# Nanobody substitutions against ribosomal protein eS19

The target is small ribosomal subunit protein eS19.

Target sequence: MVTVYDVKAEPLIMEAAEDLEEEFDAPEWTNLVKTGSDRERPPEQENWYHIRSAAILRKIYTDGPLGVSRLRTVYGKRKDNGHGPEHQGKASGKVIRTALQNLEEAGLVETEEGEGRVITEEGQAFLDEKSEEVY

Starting nanobody, numbered sequentially: QVQLVESGGRLVQTGGSLRLSCAASGDTDSIELVGWFRQAPGKEREFVAAIFWGDGSTYYADSVAGRFTISRDNAKNTVALQMNSLKPEDTAIYYCAALVLETEDQPAVYWGQGTQVTVSS

Predicted structure:
Amino acid sequence: MVTVYDVKAEPLIMEAAEDLEEEFDAPEWTNLVKTGSDRERPPEQENWYHIRSAAILRKIYTDGPLGVSRLRTVYGKRKDNGHGPEHQGKASGKVIRTALQNLEEAGLVETEEGEGRVITEEGQAFLDEKSEEVY
Amino acid sequence: QVQLVESGGRLVQTGGSLRLSCAASGDTDSIELVGWFRQAPGKEREFVAAIFWGDGSTYYADSVAGRFTISRDNAKNTVALQMNSLKPEDTAIYYCAALVLETEDQPAVYWGQGTQVTVSS
Repeated sequence: MVTVYDVKAEPLIMEAAEDLEEEFDAPEWTNLVKTGSDRERPPEQENWYHIRSAAILRKIYTDGPLGVSRLRTVYGKRKDNGHGPEHQGKASGKVIRTALQNLEEAGLVETEEGEGRVITEEGQAFLDEKSEEVY
Repeated sequence: QVQLVESGGRLVQTGGSLRLSCAASGDTDSIELVGWFRQAPGKEREFVAAIFWGDGSTYYADSVAGRFTISRDNAKNTVALQMNSLKPEDTAIYYCAALVLETEDQPAVYWGQGTQVTVSS
């Protein structure tokens, strides 16, 4: 049986992100290209929000339980490079919290009190299926 | 506040290569990701490629996957787009854009003024 551990992360994340587009809409604030009211249909949208959401789902699968604080550090950028070896920037909590809410509403993760988010049986099956598709 | 300046656009022949650069200045530590977009005459602006400022993850539109590479030079606060195997369909004004999450996670998007790429047949 092919699982998340049998495939490269990037192809898996990209495949999963396409399916996540069907599970939830990206929040309006994620749209870098502002759509006008006078357009008959929106321009092709960048898919970074769903890609980041899929990456978070995979990270919870492999390293969970994980909460917002740990995920902000995982995706954070370095600050004051070359100084203080333990200074790590943190990613925006808005992206992380919103993605976790969407994933939980889709049934792919659940809250484990005191521990953060853990993958559900449905979330595990979802990513294992995508892993087989990119294998 | 973030300012973006694109450079490198020019006329090239089909099959050629070109490297675009996007120089970021100002509060660059607040950038979440940088993307390249393009707009051909008479068409809507479309996504090309993006890179996350923190972990450096990248992704690409299907139309350019395998031909274009986005990268970041942390030392110079620049984002580059290496474009190979250029086609006439790649002719467009190329823009870089930065998603910035400011006070209380209020998002803001900053755009450059664009650089013209023309691919002749």

All structures and binding effects described here are computed, not measured.

## CDR2 and its neighbors

Problem: What does T58->S do in the binder's CDR2?

Solution: It is predicted to boost binding and is kept. Threonine grazes target E10, while serine, a methyl group smaller, makes no lasting contact. The contacts do not explain the gain.

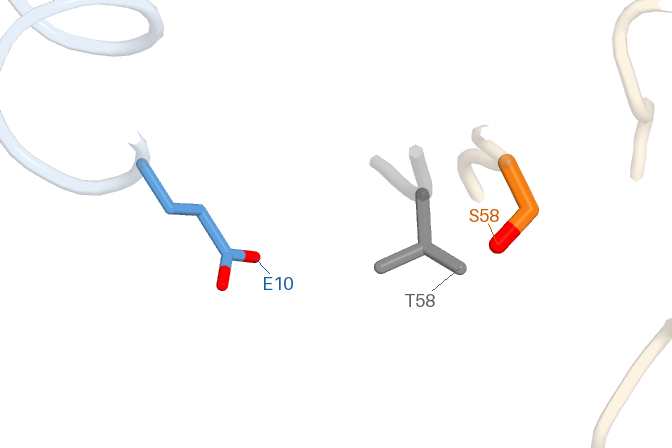
T58->S near target E10, with the old side chain gray, the new one orange and the target blue. In every panel, a dashed line is a polar contact in that particular model; only those that persist from model to model count as bonds in the text.

Problem: How does E32->D + F52->M fare across CDR1 and CDR2?

Solution: A large predicted loss rules it out. E32 hydrogen-bonds to the target's S92 backbone and touches its V95, while F52 rests against target W48 and R52. With a shorter acid and no ring, the variant cannot be placed reliably.

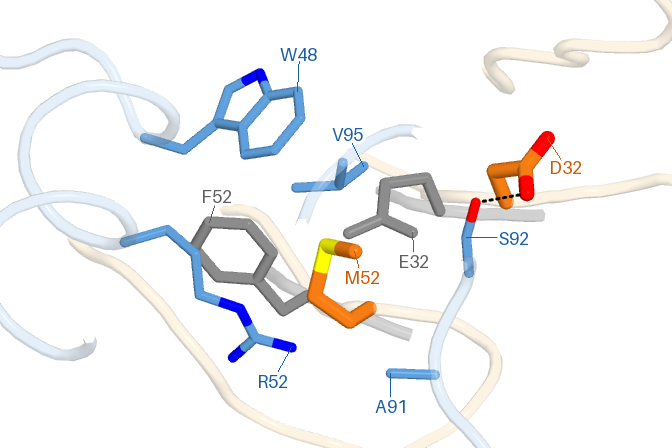
E32->D + F52->M beside target W48, R52, S92 and V95.

Problem: What follows from S57->N + L99->V?

Solution: This variant is expected to be a much weaker binder and is dropped. S57 only brushes target R52, whereas L99 in CDR3 meets target W48. Valine may be too short, but no dependable pose emerges, and neither substitution is isolated.

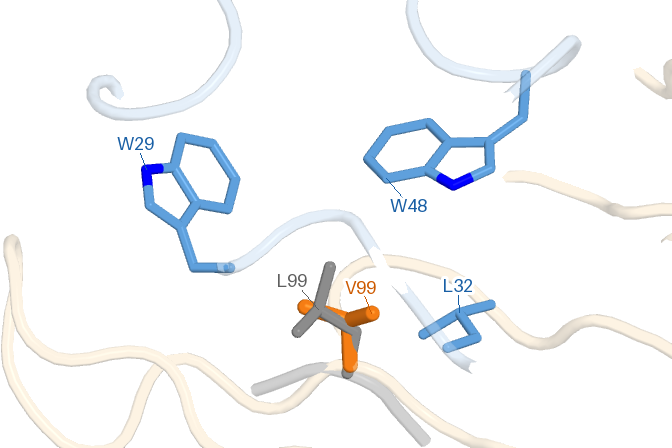
L99->V among target W29, L32 and W48.

Problem: How does CDR3 respond to L101->F + T103->S?

Solution: The step brings a predicted gain and is carried forward. Leucine touches target S92, while the broader phenylalanine also reaches target W29, K94 and V95. Binder position 103 makes no steady contact either way, and binder E104 loses a backbone hydrogen bond to target K94.

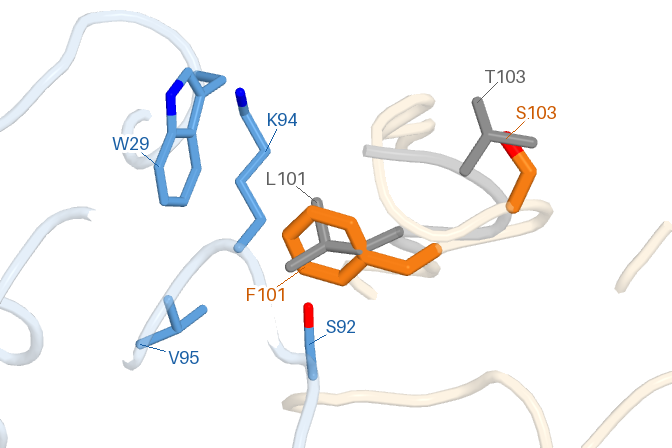
L101->F + T103->S with target W29, S92, K94 and V95.

Problem: What does E32->D do alone?

Solution: It is predicted to diminish binding sharply and is discarded. Aspartate keeps the charge but is one carbon shorter, suggesting that reaching the target's S92 backbone and V95 matters. The variant's placement is uncertain.

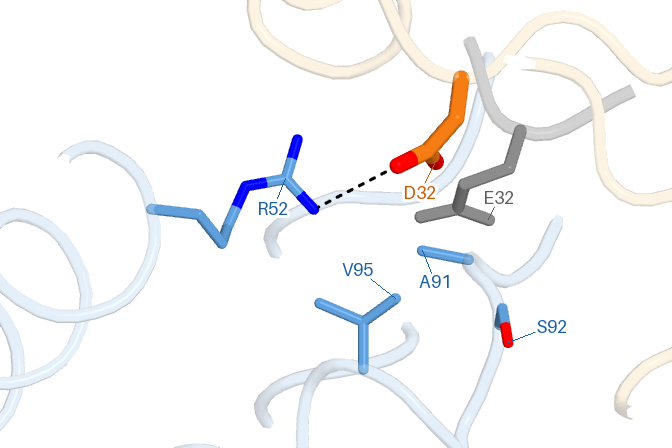
E32->D near target R52, S92 and V95.

Problem: What happens with S57->P + S58->G in CDR2?

Solution: A large predicted gain makes this the best design so far. S57 skims target R52, whereas proline sits against target I51; position 58 still has no steady partner. Binder F37, F47 and F52 gain target Q45, E44 and I51, respectively. Binder L33 and F47 leave target L32 and E46, and binder D55 loses its salt bridge to target R52. Rigid proline beside flexible glycine may reseat the loop, though neither can be credited alone.

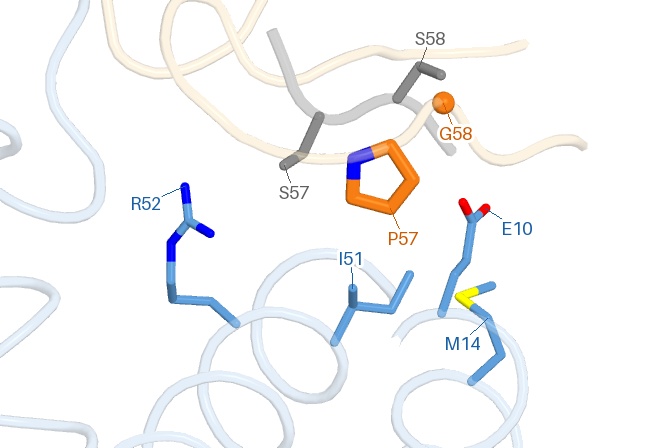
S57->P + S58->G beside target E10, M14, I51 and R52.

## CDR3 and the target's S92 to R97 stretch

Problem: What is the effect of F52->Y + D105->H?

Solution: The pair is predicted to diminish binding greatly and is set aside. F52 lies against target W48, I51 and R52. D105 hydrogen-bonds to the target's K94 backbone and forms a salt bridge with its R97. The added hydroxyl, the missing charge or both could be responsible, but there is no trustworthy pose.

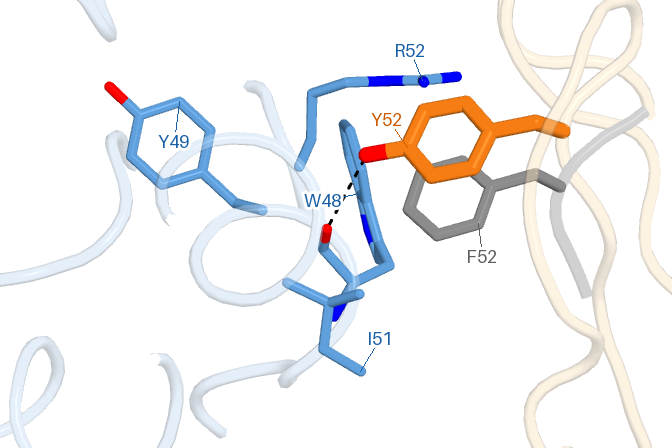
F52->Y among target W48, Y49, I51 and R52.

Problem: What if F101->L restores the original leucine?

Solution: The predicted loss is large, so phenylalanine stays. Leucine retains target W29 and S92 but releases K94 and V95. Binder D105 also loses target K94 and R97, although binder E104 picks up the R97 salt bridge. The ring probably helps position the surrounding loop.

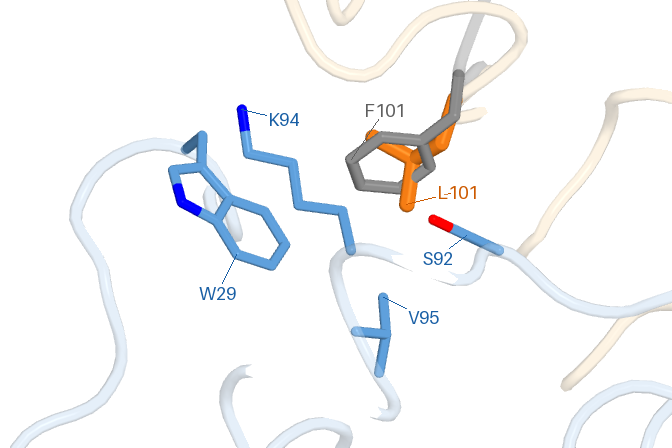
F101->L against target W29, S92, K94 and V95.

Problem: How does F101->K compare with the best design so far?

Solution: It is expected to be a far weaker binder and is not kept. Lysine hydrogen-bonds to the target's K90 backbone and touches its A91 and S92, abandoning W29, K94 and V95. A flexible, charged chain seems a poor replacement for a broad nonpolar face.

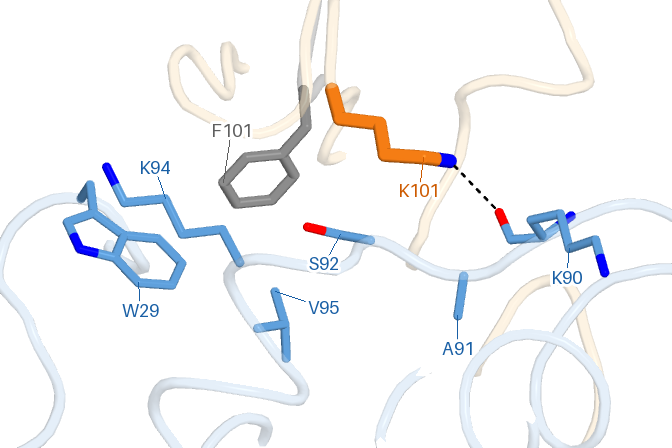
F101->K with target W29, K90, A91, S92, K94 and V95.

Problem: Where does A98->L + D105->S lead?

Solution: It gives a large predicted loss and is dropped. A98 lightly touches target L32, but leucine finds no stable partner. Serine merely grazes target K94, without aspartate's hydrogen bond or its salt bridge to target R97, a plausible but unisolated cause.

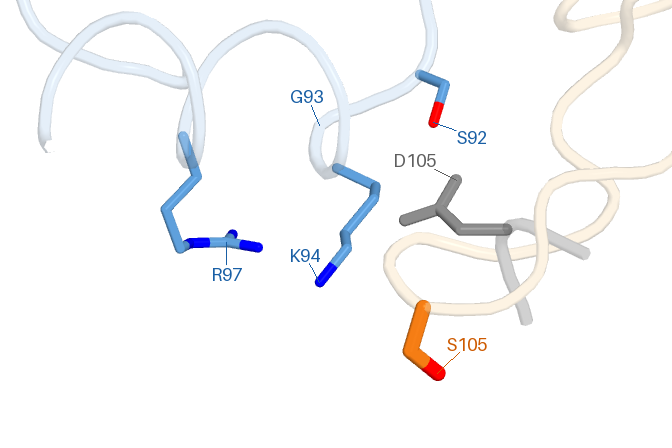
D105->S near target S92, G93, K94 and R97.

## CDR1 and the other loops

Problem: What comes of E32->I + F52->I?

Solution: Binding is predicted to diminish steeply, and neither substitution is retained. Isoleucine offers neither E32's hydrogen bond to target S92 nor F52's flat ring against target W48, I51 and R52. Without a reliable pose, these explanations are tentative.

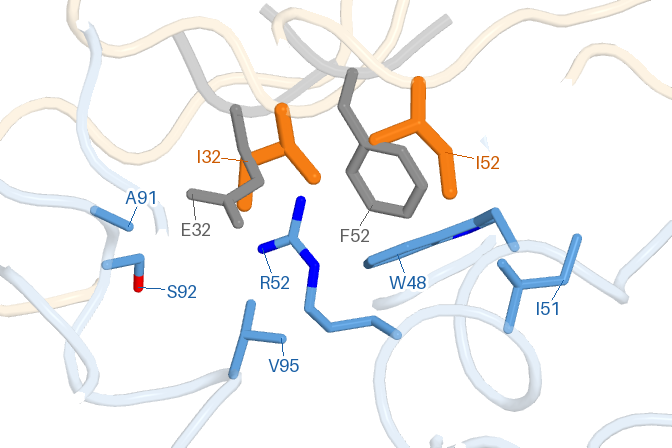
E32->I + F52->I beside target W48, I51, R52, S92 and V95.

Problem: How does T28->I affect binding?

Solution: Predicted binding is essentially unchanged, and threonine stays. It has no persistent contact, and isoleucine only brushes target K77, so the extra nonpolar surface apparently finds little to cover.

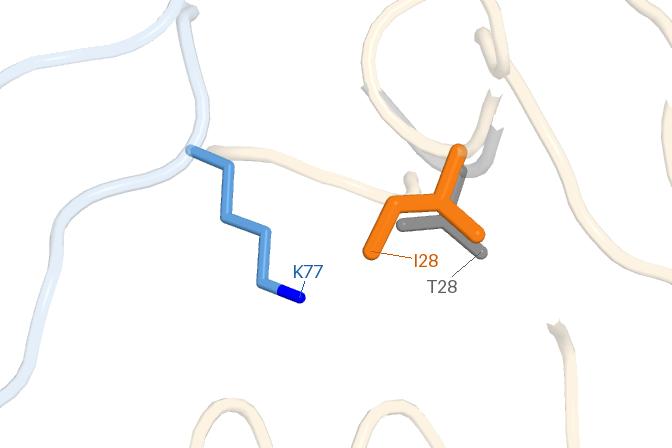
T28->I near target K77.

Problem: What does D29->W + D105->S bring?

Solution: The result is expected to be a much weaker binder and is discarded. Both acids form salt bridges, D29 with target K79 and D105 with target R97, which neutral replacements cannot make. The variant has no convincing placement, and tryptophan's own effect is unknown.

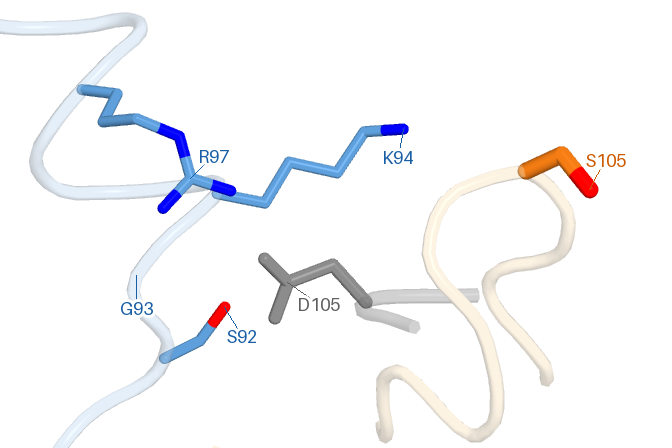
D105->S laid onto the earlier design's pose, near target K94 and R97.

Problem: What about D105->T by itself?

Solution: The predicted loss is large, so aspartate remains. Although the pose is uncertain, this step isolates position 105. Neutral, branched threonine probably cannot replace an acid that engages both the target's K94 backbone and its R97.

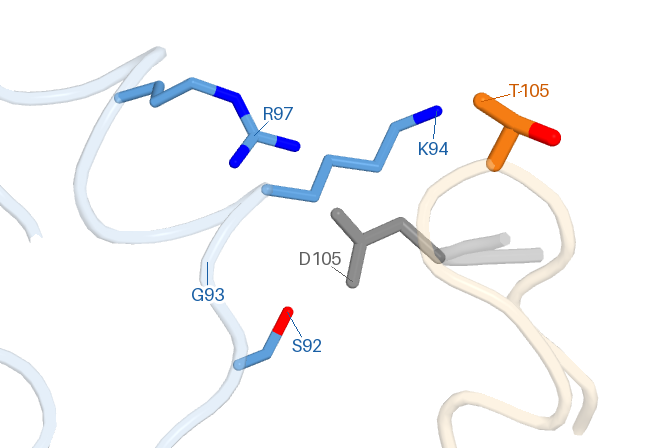
D105->T overlaid on the earlier design's pose, beside target K94 and R97.

## CDR2 between target Q45 and K77

Problem: How does the loop take G54->E?

Solution: It is predicted to diminish binding greatly, and glycine stays. Glycine skims target Y75, G76 and K77; glutamate presses against the latter two and hydrogen-bonds to the K77 backbone. However, binder D55 loses its backbone hydrogen bonds to target R52 and Y75, and binder F52 leaves target I51. The added side chain may displace the loop.

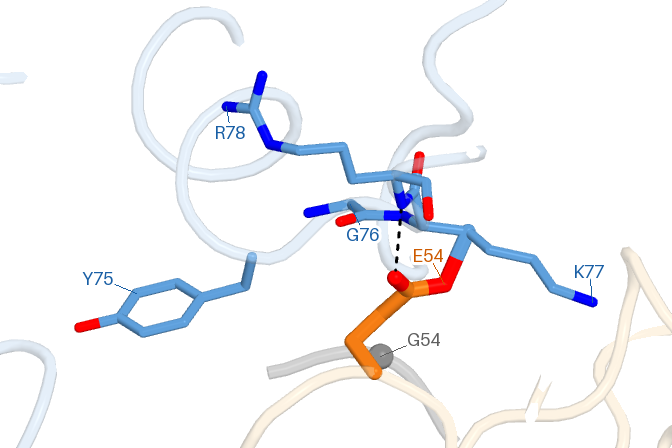
G54->E alongside target Y75, G76, K77 and R78.

Problem: What results from D55->A + A97->Y?

Solution: This step is a predicted loss and is not adopted. A55 keeps the backbone bond to target R52 and still touches target Y75, but no longer hydrogen-bonds to it. Binder position 97 trades a faint contact with target L32 for one with Q45. Among other shifts, binder F37 leaves target L32, so the cause is unclear.

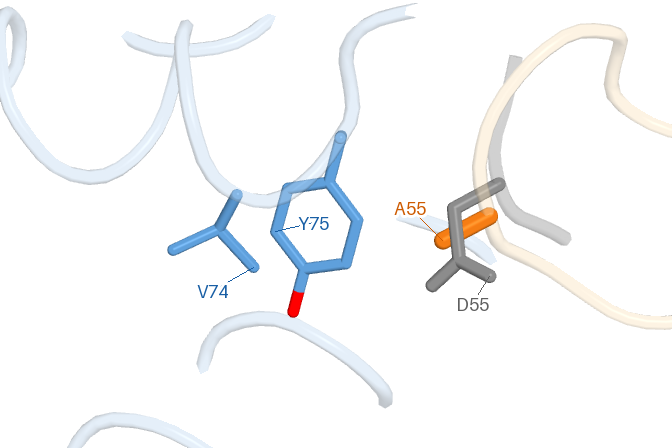
D55->A next to target V74 and Y75.

Problem: What does Y59->R change?

Solution: Arginine is expected to make a far weaker binder, so tyrosine is retained. Tyrosine hydrogen-bonds to the target's Q45 backbone and nestles against its N47, W48 and I51. Arginine touches only target E46 and I51, and binder F37, F52 and D62 also lose contacts. This patch appears to prefer an aromatic ring.

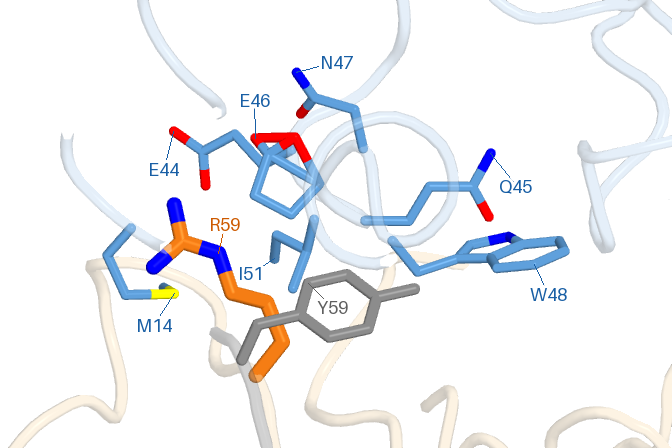
Y59->R among target Q45, E46, N47, W48 and I51.

Problem: How does W53->F + L99->V turn out?

Solution: It produces a large predicted loss and is dropped. Phenylalanine preserves tryptophan's contact with target K77, while valine keeps target L32 but loses W48. New salt bridges from binder D29 and E104 accompany lost contacts at binder E32, N74 and F101. Valine's shorter reach fits both steps containing it, though it is never tested alone.

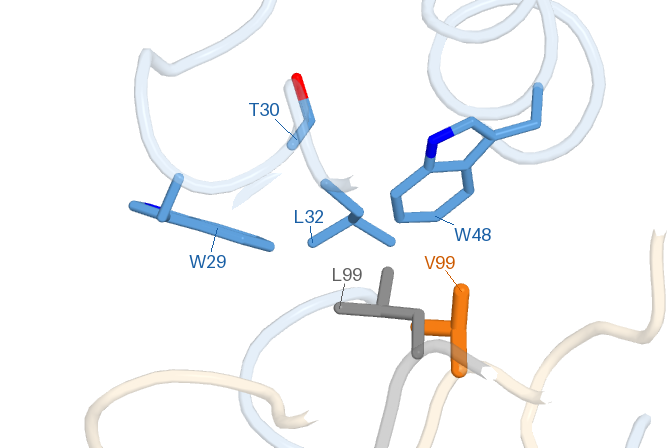
L99->V beside target W29, T30, L32 and W48.

## The whole interface

The best design overall carries S57->P + T58->G + L101->F + T103->S and is expected to be a much stronger binder than the starting nanobody.

Final sequence: QVQLVESGGRLVQTGGSLRLSCAASGDTDSIELVGWFRQAPGKEREFVAAIFWGDGPGYYADSVAGRFTISRDNAKNTVALQMNSLKPEDTAIYYCAALVFESEDQPAVYWGQGTQVTVSS

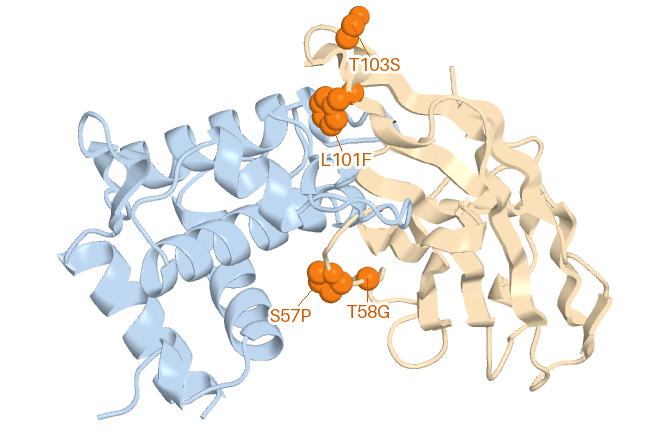
The final complex, with the target pale blue, the binder pale orange and the substituted side chains as orange spheres.

The predictions favor nonpolar coverage around target W48 and I51, supplied by binder F52, Y59, P57 and L99. In CDR2, they favor glycine at 54 and the proline and glycine pair at 57 and 58. Along the target's S92 to R97 stretch, they favor a binder with an aromatic ring at 101, glutamate's reach at 32 and aspartate at 105.

They argue against shortening binder E32, neutralizing D105, replacing the rings at 59 or 101 and, less certainly, shortening L99. They also discourage gaining a local contact at the expense of a loop's existing backbone hydrogen bonds.